# Substitutions in a minibinder against a winged helix-turn-helix regulator

The target is a winged helix-turn-helix transcriptional regulator from Bacteroidota.

Target sequence: MQVLTERVTASKLIFASNMLKVIAHPVRLAIVDALYQAEKLTVLEIQEKLYLDQPIASQHLTLMQDKGVLTSEKVGRNRFFKLKYPDMFKIINCLENCCNTI

Starting binder sequence: SKKFQRALIGFLEATAFFTDGLRKIGKDPKVRAKLAPLLKQLNAYIKEVKNAPSLTAKLYKRVQALLADILEAFDMAEEDHKREMAKEKAEAKN

Co-folded model of the target and the binder:
Amino acid sequence: MQVLTERVTASKLIFASNMLKVIAHPVRLAIVDALYQAEKLTVLEIQEKLYLDQPIASQHLTLMQDKGVLTSEKVGRNRFFKLKYPDMFKIINCLENCCNTI
Amino acid sequence: SKKFQRALIGFLEATAFFTDGLRKIGKDPKVRAKLAPLLKQLNAYIKEVKNAPSLTAKLYKRVQALLADILEAFDMAEEDHKREMAKEKAEAKN
Repeated sequence: MQVLTERVTASKLIFASNMLKVIAHPVRLAIVDALYQAEKLTVLEIQEKLYLDQPIASQHLTLMQDKGVLTSEKVGRNRFFKLKYPDMFKIINCLENCCNTI
Repeated sequence: SKKFQRALIGFLEATAFFTDGLRKIGKDPKVRAKLAPLLKQLNAYIKEVKNAPSLTAKLYKRVQALLADILEAFDMAEEDHKREMAKEKAEAKN
């Protein structure tokens, strides 16, 4: 029983570490931060917020979706991107806030 | 920008949290020996980024280099975990 609990915890750490590997890029980190704040954004909104050309923004968003960091939904003509596991990225924001407060 | 610098700090602190977690669960002494000094360096760089008035390109390049080493060590930790899972399956079969 204790071994199964350790495997579940380790699997969550491995999963989280793989997500961190995807966002260990300045553009992708900025995309994660923008989506955490806004919950969902179109490609154009991401381009405008981060001053990215459309091909560059699309390349990163496609990679992040393929790696399971983002998901997207088409509403009319627009494709909205959002964080697939927003709770995982709450840790990043909470750690920053806790350190700044204390 | 200062907003990006704050996001980077949160990311680096989360990375340190998960690096420490992976170090603690590692069964392979080589994995633990790899992660420990990287975690120490990461904690020092977090302090440096927090104390910097702005995130210069030179400082960010040093952070990126450390992150590359940490990501390589994450791969080692994942392989170690896979080996431990395989051993547990073999033992459960017996």

Every structure and outcome described here is computed, and none comes from a laboratory assay.

Round 1. Phe11Val, in the binder's first helix, is predicted to impair binding. In the starting design, which is the first parent sequence, the phenyl ring lies against a hydrophobic patch formed by target Leu20, Ile23, Ala24 and Leu29. The valine variant cannot be placed on the target with confidence, so its contacts are unknown. A reasonable inference is that the short, branched side chain cannot cover the surface that the ring does. Phe11 stays.

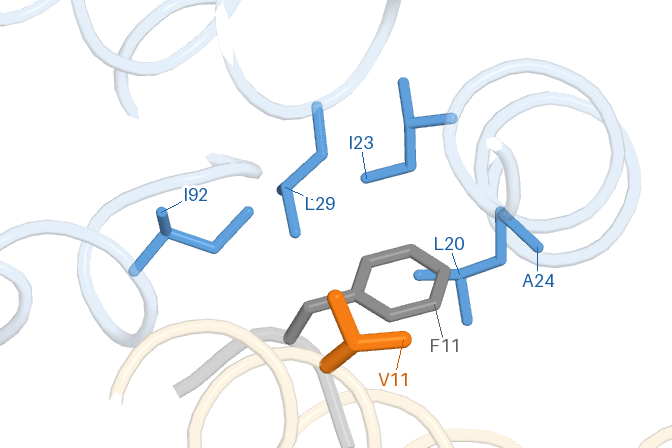
Phe11Val is shown with the old side chain in gray, the new one in orange, and target Leu20, Ile23, Ala24, Leu29 and Ile92 in blue. The close-ups each come from a single predicted structure, whose polar contacts are dashed; the text counts only contacts that most of the models share.

Round 2. With Leu71Phe, in the third helix, the binder is predicted to bind far more tightly. Leucine meets only target Lys21, whereas phenylalanine keeps that contact and also reaches target Leu20 and Ala24. These residues belong to the patch under binder Phe11, so the larger ring probably extends an existing hydrophobic cluster and shields more of it from water. The substitution enters the parent sequence.

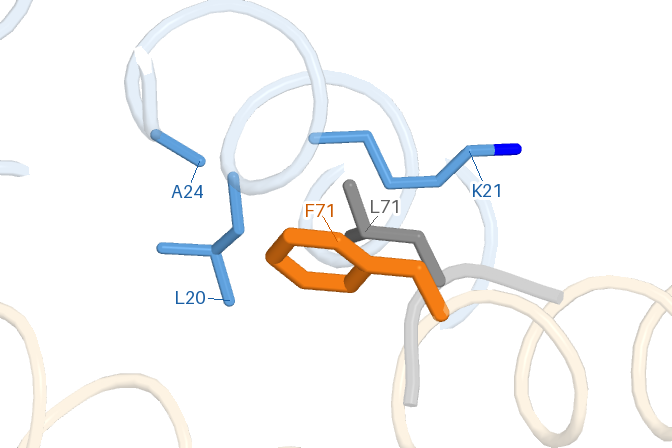
Leu71Phe is shown beside target Leu20, Lys21 and Ala24.

Round 3. Tyr60Asn, also in the third helix, gives a much poorer predicted binder. Tyrosine rests against target Pro26, a common pairing in which an aromatic face covers the proline ring. The small, polar asparagine makes no lasting contact with the target. Elsewhere, binder Phe4 and Leu8 lose target Leu29, and binder Ala7 loses target Asp33, which suggests that the tyrosine also helps to seat the first helix. Tyr60 is retained.

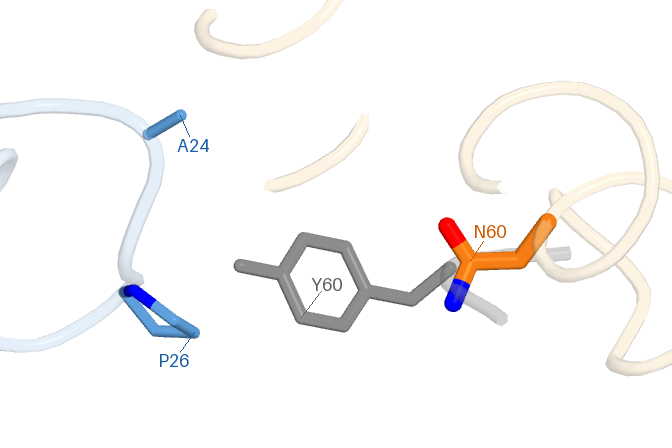
Tyr60Asn appears with target Ala24 and Pro26.

Round 4. The predicted effect of Phe11Trp is strongly negative. Tryptophan keeps the contacts with target Leu20, Ile23, Ala24 and Leu29, adds Ile92, and forms a hydrogen bond to the backbone of Leu20. However, binder Phe4, Leu22 and Phe71 lose touch with target Leu29, Ile14 and Leu20, respectively. The bulkier indole may make room for itself at the expense of packing along the rest of the interface. The parent sequence keeps phenylalanine.

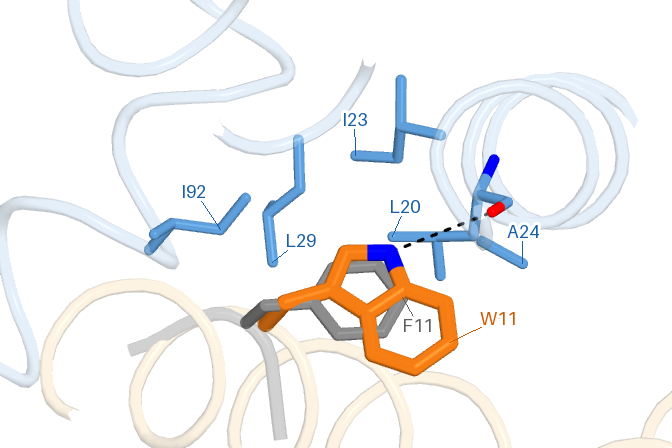
Phe11Trp is drawn among target Leu20, Ile23, Ala24, Leu29 and Ile92.

Round 5. The variant carrying Lys50His, in the second helix, is predicted to bind more weakly. Neither lysine nor histidine makes a persistent contact with the target, so the contacts do not explain this result. Lys50 remains.

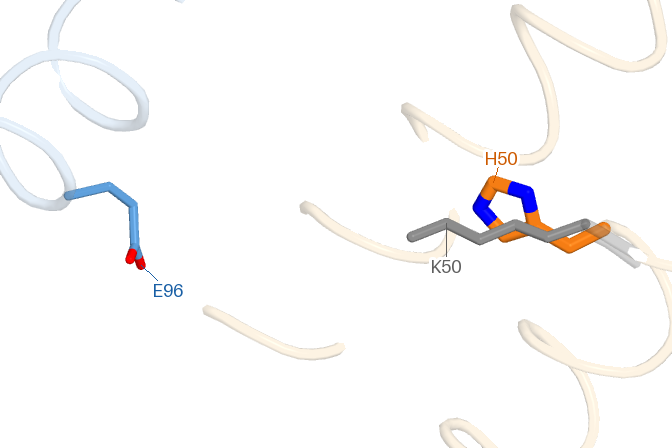
Lys50His is shown with target Glu96.

Round 6. Glu78His, in the third helix, is predicted to impair binding severely. The glutamate lies against target Ile14, presumably through the nonpolar part of its side chain. No reliable arrangement of the complex emerges with histidine, leaving no new contacts to compare. The stiffer ring or the loss of negative charge could be responsible, but this round cannot separate them. The substitution is dropped.

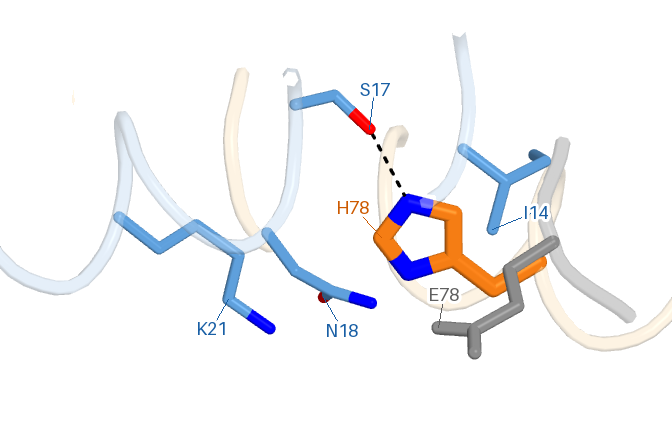
Glu78His appears alongside target Ile14, Ser17, Asn18 and Lys21.

Round 7. Ala7Leu, early in the first helix, makes a better predicted binder. Alanine touches only target Asp33, while leucine also reaches target Leu29 in the hydrophobic patch. Binder Phe4 and Leu8 give up their own contacts with Leu29, so the packing there is redistributed. The longer side chain probably covers this stretch of the target helix better than a methyl group can. Leu7 joins Phe71 in the parent sequence.

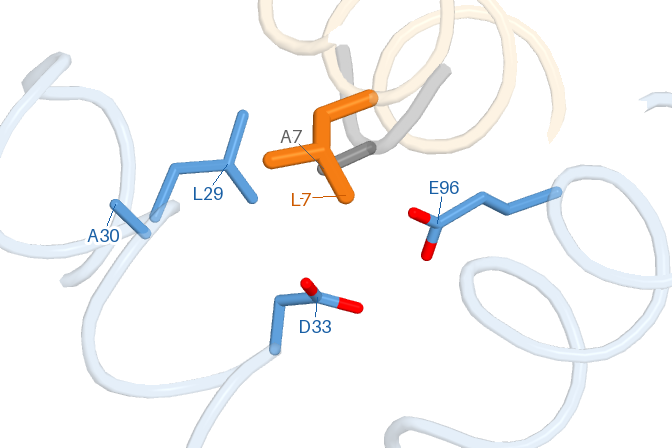
Ala7Leu is drawn with target Leu29, Ala30, Asp33 and Glu96.

Round 8. Phe18Val, farther along the first helix, is predicted to improve binding. Phenylalanine contacts target Leu13, Ala16 and Leu20; valine keeps the leucines and exchanges Ala16 for Ser17. A compact hydrophobic residue is thus enough to reach this surface, and it may let the binder and target helices settle together more comfortably than the ring does. Val18 is carried forward with Leu7 and Phe71.

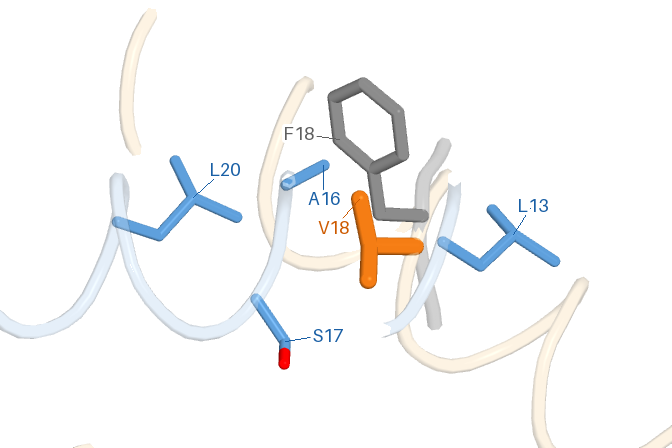
Phe18Val is shown against target Leu13, Ala16, Ser17 and Leu20.

Round 9. Phe11Val, now made in the updated parent sequence, has a large negative predicted effect. Where phenylalanine sits firmly against target Leu20, Ile23, Ala24 and Leu29, valine only grazes them. The binder shifts on the target, bringing its Phe4 against target Leu29 and its Phe17 against target Glu96. These new contacts evidently do not compensate, which supports the inference that valine is too small for the patch. Phe11 is kept.

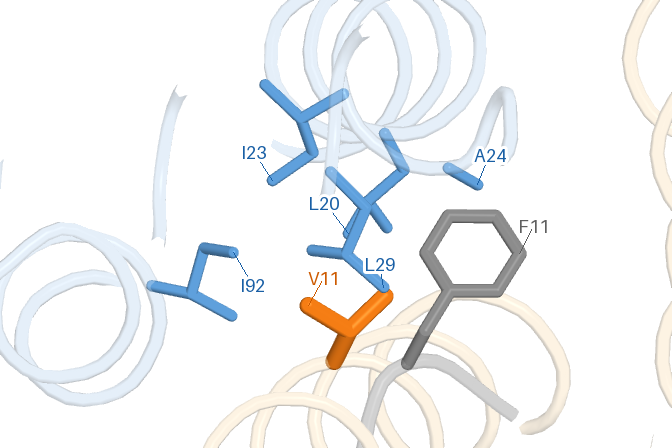
Phe11Val appears among target Leu20, Ile23, Ala24, Leu29 and Ile92.

Round 10. Ile25Val, at the end of the first helix, leaves predicted binding about the same. Both side chains contact target Ala10 and Leu13, and in the variant binder Glu88 gains a packing contact with target Arg7. The extra carbon of isoleucine seems dispensable as long as a branched hydrophobic group still meets this surface. The parent sequence retains Ile25.

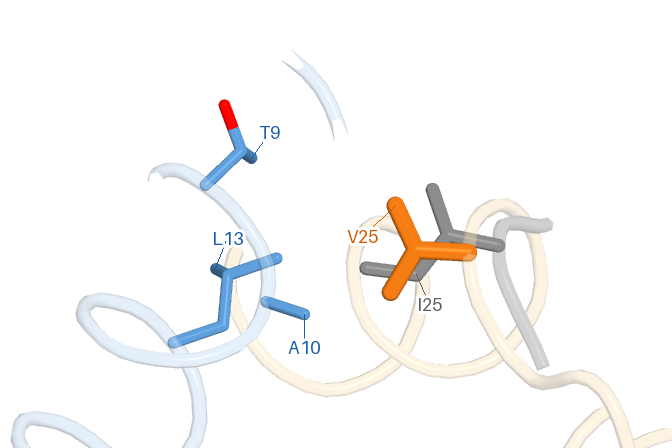
Ile25Val is drawn beside target Thr9, Ala10 and Leu13.

Round 11. The predicted effect of Phe74His, in the third helix, is neutral. Histidine lies against target Ser17 as phenylalanine does and adds a hydrogen bond to it, while binder Ile25 loses contact with target Leu13. A hydrogen bond at an interface replaces bonds to water, so its net worth may be small, or the lost packing may offset it. Phe74 stays.

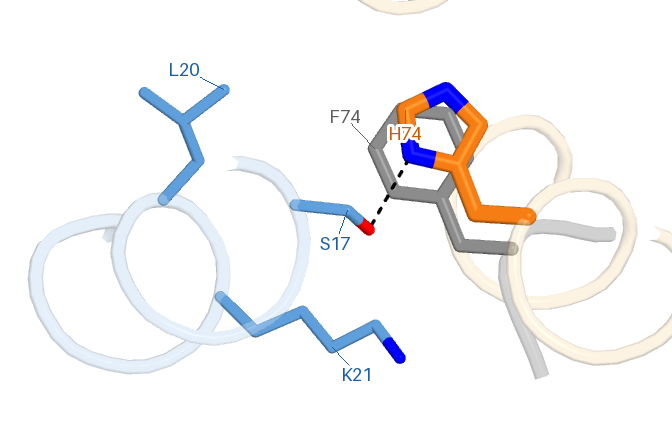
Phe74His is shown with target Ser17, Leu20 and Lys21.

Round 12. Glu88Lys, a charge reversal near the binder's C-terminus, makes no appreciable difference to predicted binding. Glutamate forms a salt bridge with target Arg7, whereas lysine merely brushes target Val3. Binder Val18 also loses its contact with target Leu13. The salt bridge appears to contribute little, as is common for ion pairs at the edge of an interface, where water screens the charges. The substitution is not adopted.

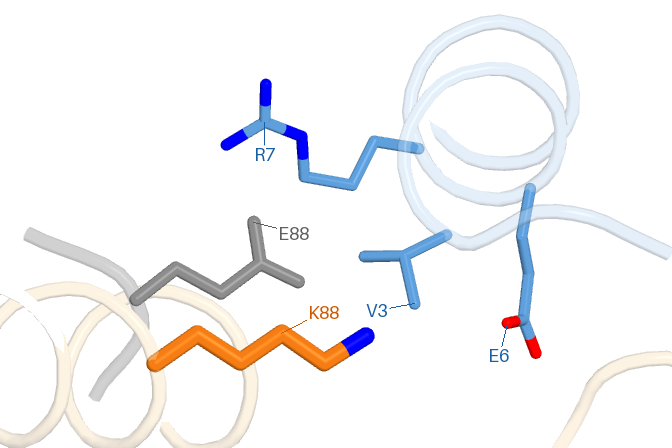
Glu88Lys appears with target Val3, Glu6 and Arg7.

Round 13. With Leu7Arg, the binder is predicted to bind about as tightly as the parent sequence. Leucine contacts target Leu29 and Asp33; arginine lies along target Ala30 and Asp33 and forms a salt bridge with the aspartate. Binder Lys3 loses its own bridge to Asp33, so one ion pair replaces another. Taken with round 7, this suggests that reach matters more here than whether the side chain is nonpolar or positively charged. Leu7 remains.

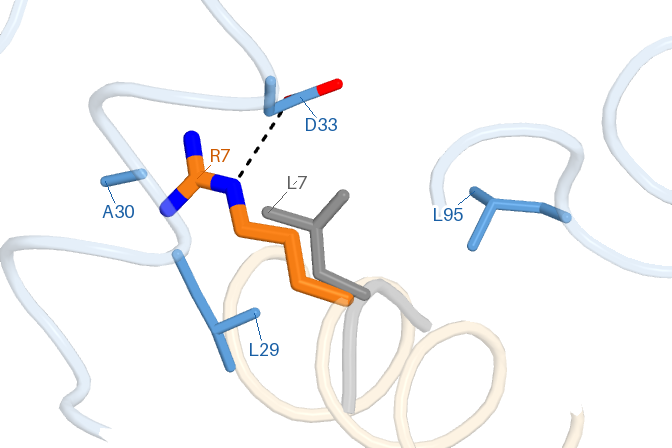
Leu7Arg is drawn alongside target Leu29, Ala30, Asp33 and Leu95.

Round 14. Phe11Ile yields a far poorer predicted binder. Isoleucine keeps target Ile23, Ala24 and Leu29 and adds Ile92, but it lacks the ring's contact with Leu20. Binder Phe4 meanwhile regains target Leu29. Since valine, isoleucine and tryptophan all fall short, hydrophobic character alone seems insufficient, and the patch probably suits the particular size and flat shape of a phenyl ring. The parent sequence is unchanged.

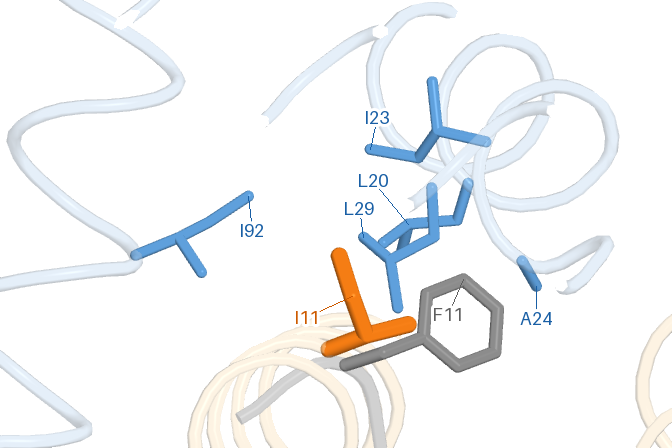
Phe11Ile is shown among target Leu20, Ile23, Ala24, Leu29 and Ile92.

Round 15. Glu13Phe, in the first helix, is predicted neither to improve nor to impair binding. Glutamate makes only glancing contact with target Leu95, and phenylalanine settles against it more fully. That is a chemically sensible pairing, but binder Val18 loses target Leu13 at the same time, and the gain and loss may cancel. Glu13 is retained.

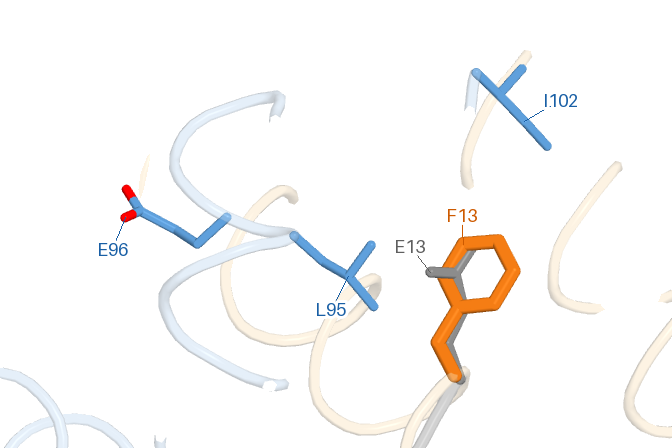
Glu13Phe appears beside target Leu95, Glu96 and Ile102.

Round 16. His81Tyr, in the third helix, gives a comparable predicted binder. Histidine contacts target Ala10 and Ile14 and forms a hydrogen bond with target Ser11. Tyrosine lies against the same residues without that bond. Covering this surface with a ring may therefore matter more than the specific polar interaction. The parent sequence keeps His81.

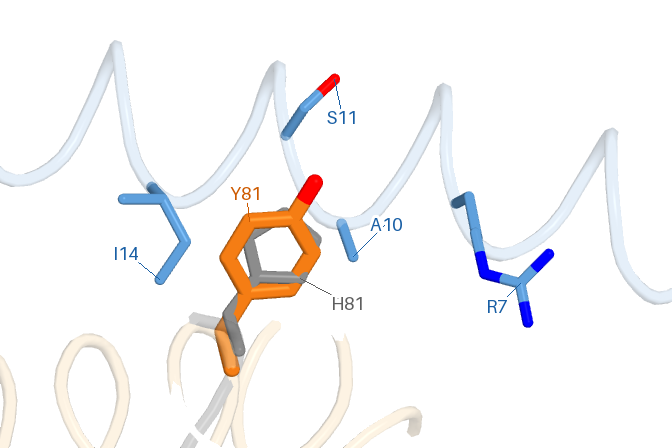
His81Tyr is drawn with target Arg7, Ala10, Ser11 and Ile14.

Round 17. Lys3Leu, near the binder's N-terminus, has essentially no predicted effect. Lysine forms a salt bridge with target Asp33, while leucine finds no regular partner on the target. Binder Met85 also loses its contact with target Arg7. As in round 12, a peripheral ion pair seems to be expendable. Lys3 stays.

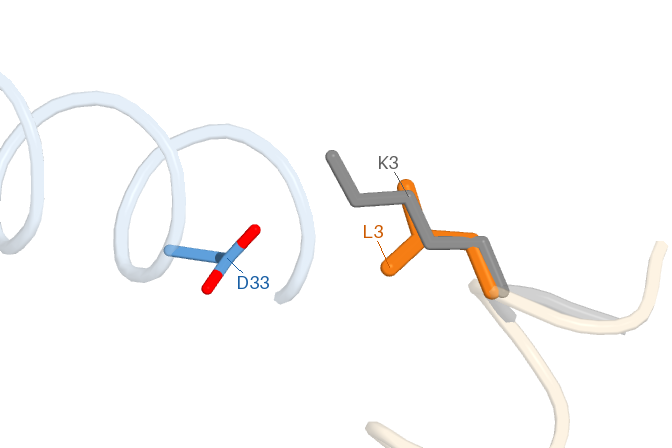
Lys3Leu is shown with target Asp33.

Round 18. Phe17Val, in the first helix, leaves predicted binding level with that of the parent sequence. Neither side chain engages the target consistently, which probably accounts for the tolerance. Binder Val18 loses target Leu13 and binder Phe71 loses target Leu20, without evident cost. The substitution is not carried forward.

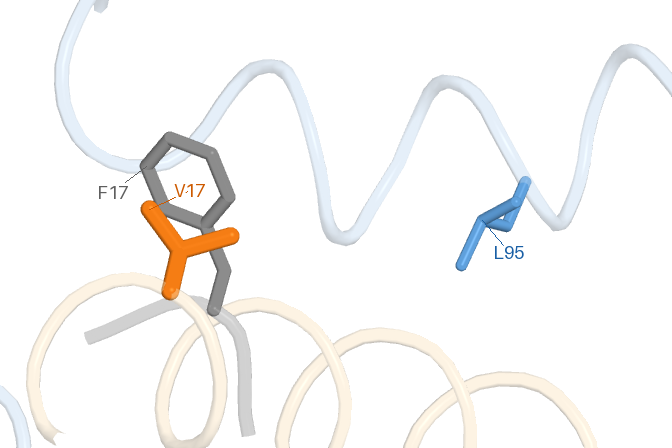
Phe17Val appears with target Leu95.

The best design of the series is Ala7Leu+Phe18Val+Leu71Phe, the parent sequence since round 8. It is predicted to bind far more tightly than the starting design, and its interface is modelled with confidence.

Final binder sequence: SKKFQRLLIGFLEATAFVTDGLRKIGKDPKVRAKLAPLLKQLNAYIKEVKNAPSLTAKLYKRVQALLADIFEAFDMAEEDHKREMAKEKAEAKN

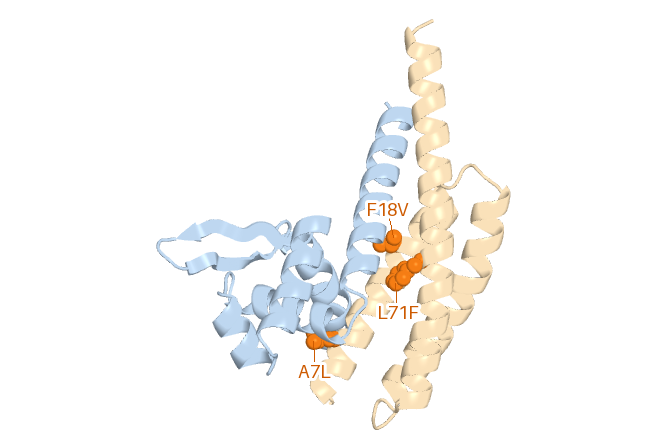
The whole final complex is shown with the target in pale blue, the binder in pale orange, and the side chains of Ala7Leu+Phe18Val+Leu71Phe as orange spheres.

The predictions favor a binder whose first and third helices closely cover the hydrophobic patch of target Leu20, Ile23, Ala24 and Leu29. On the binder, this calls for phenylalanine at position 11 and another at position 71, the site of the largest predicted gain. Position 18 does better with a compact valine than with phenylalanine against target Leu13 and Leu20. Position 7 prefers a long side chain near target Asp33, with leucine and arginine serving about equally. The predictions also favor keeping binder Tyr60 against target Pro26 and binder Glu78 against target Ile14, along with binder Lys50, whose role the contacts leave unexplained.

The changes to avoid are a branched aliphatic residue or a larger ring at binder position 11, asparagine at 60, and histidine at 50 or 78. Binder positions 3, 13, 17, 25, 74, 81 and 88 each tolerate the one alternative tried, without predicted gain. No variant that adds a hydrogen bond or salt bridge at the substituted position is a better predicted binder, and removing a single peripheral salt bridge costs little. Against this target, the predictions chiefly reward hydrophobic side chains whose size and shape match the surface they cover.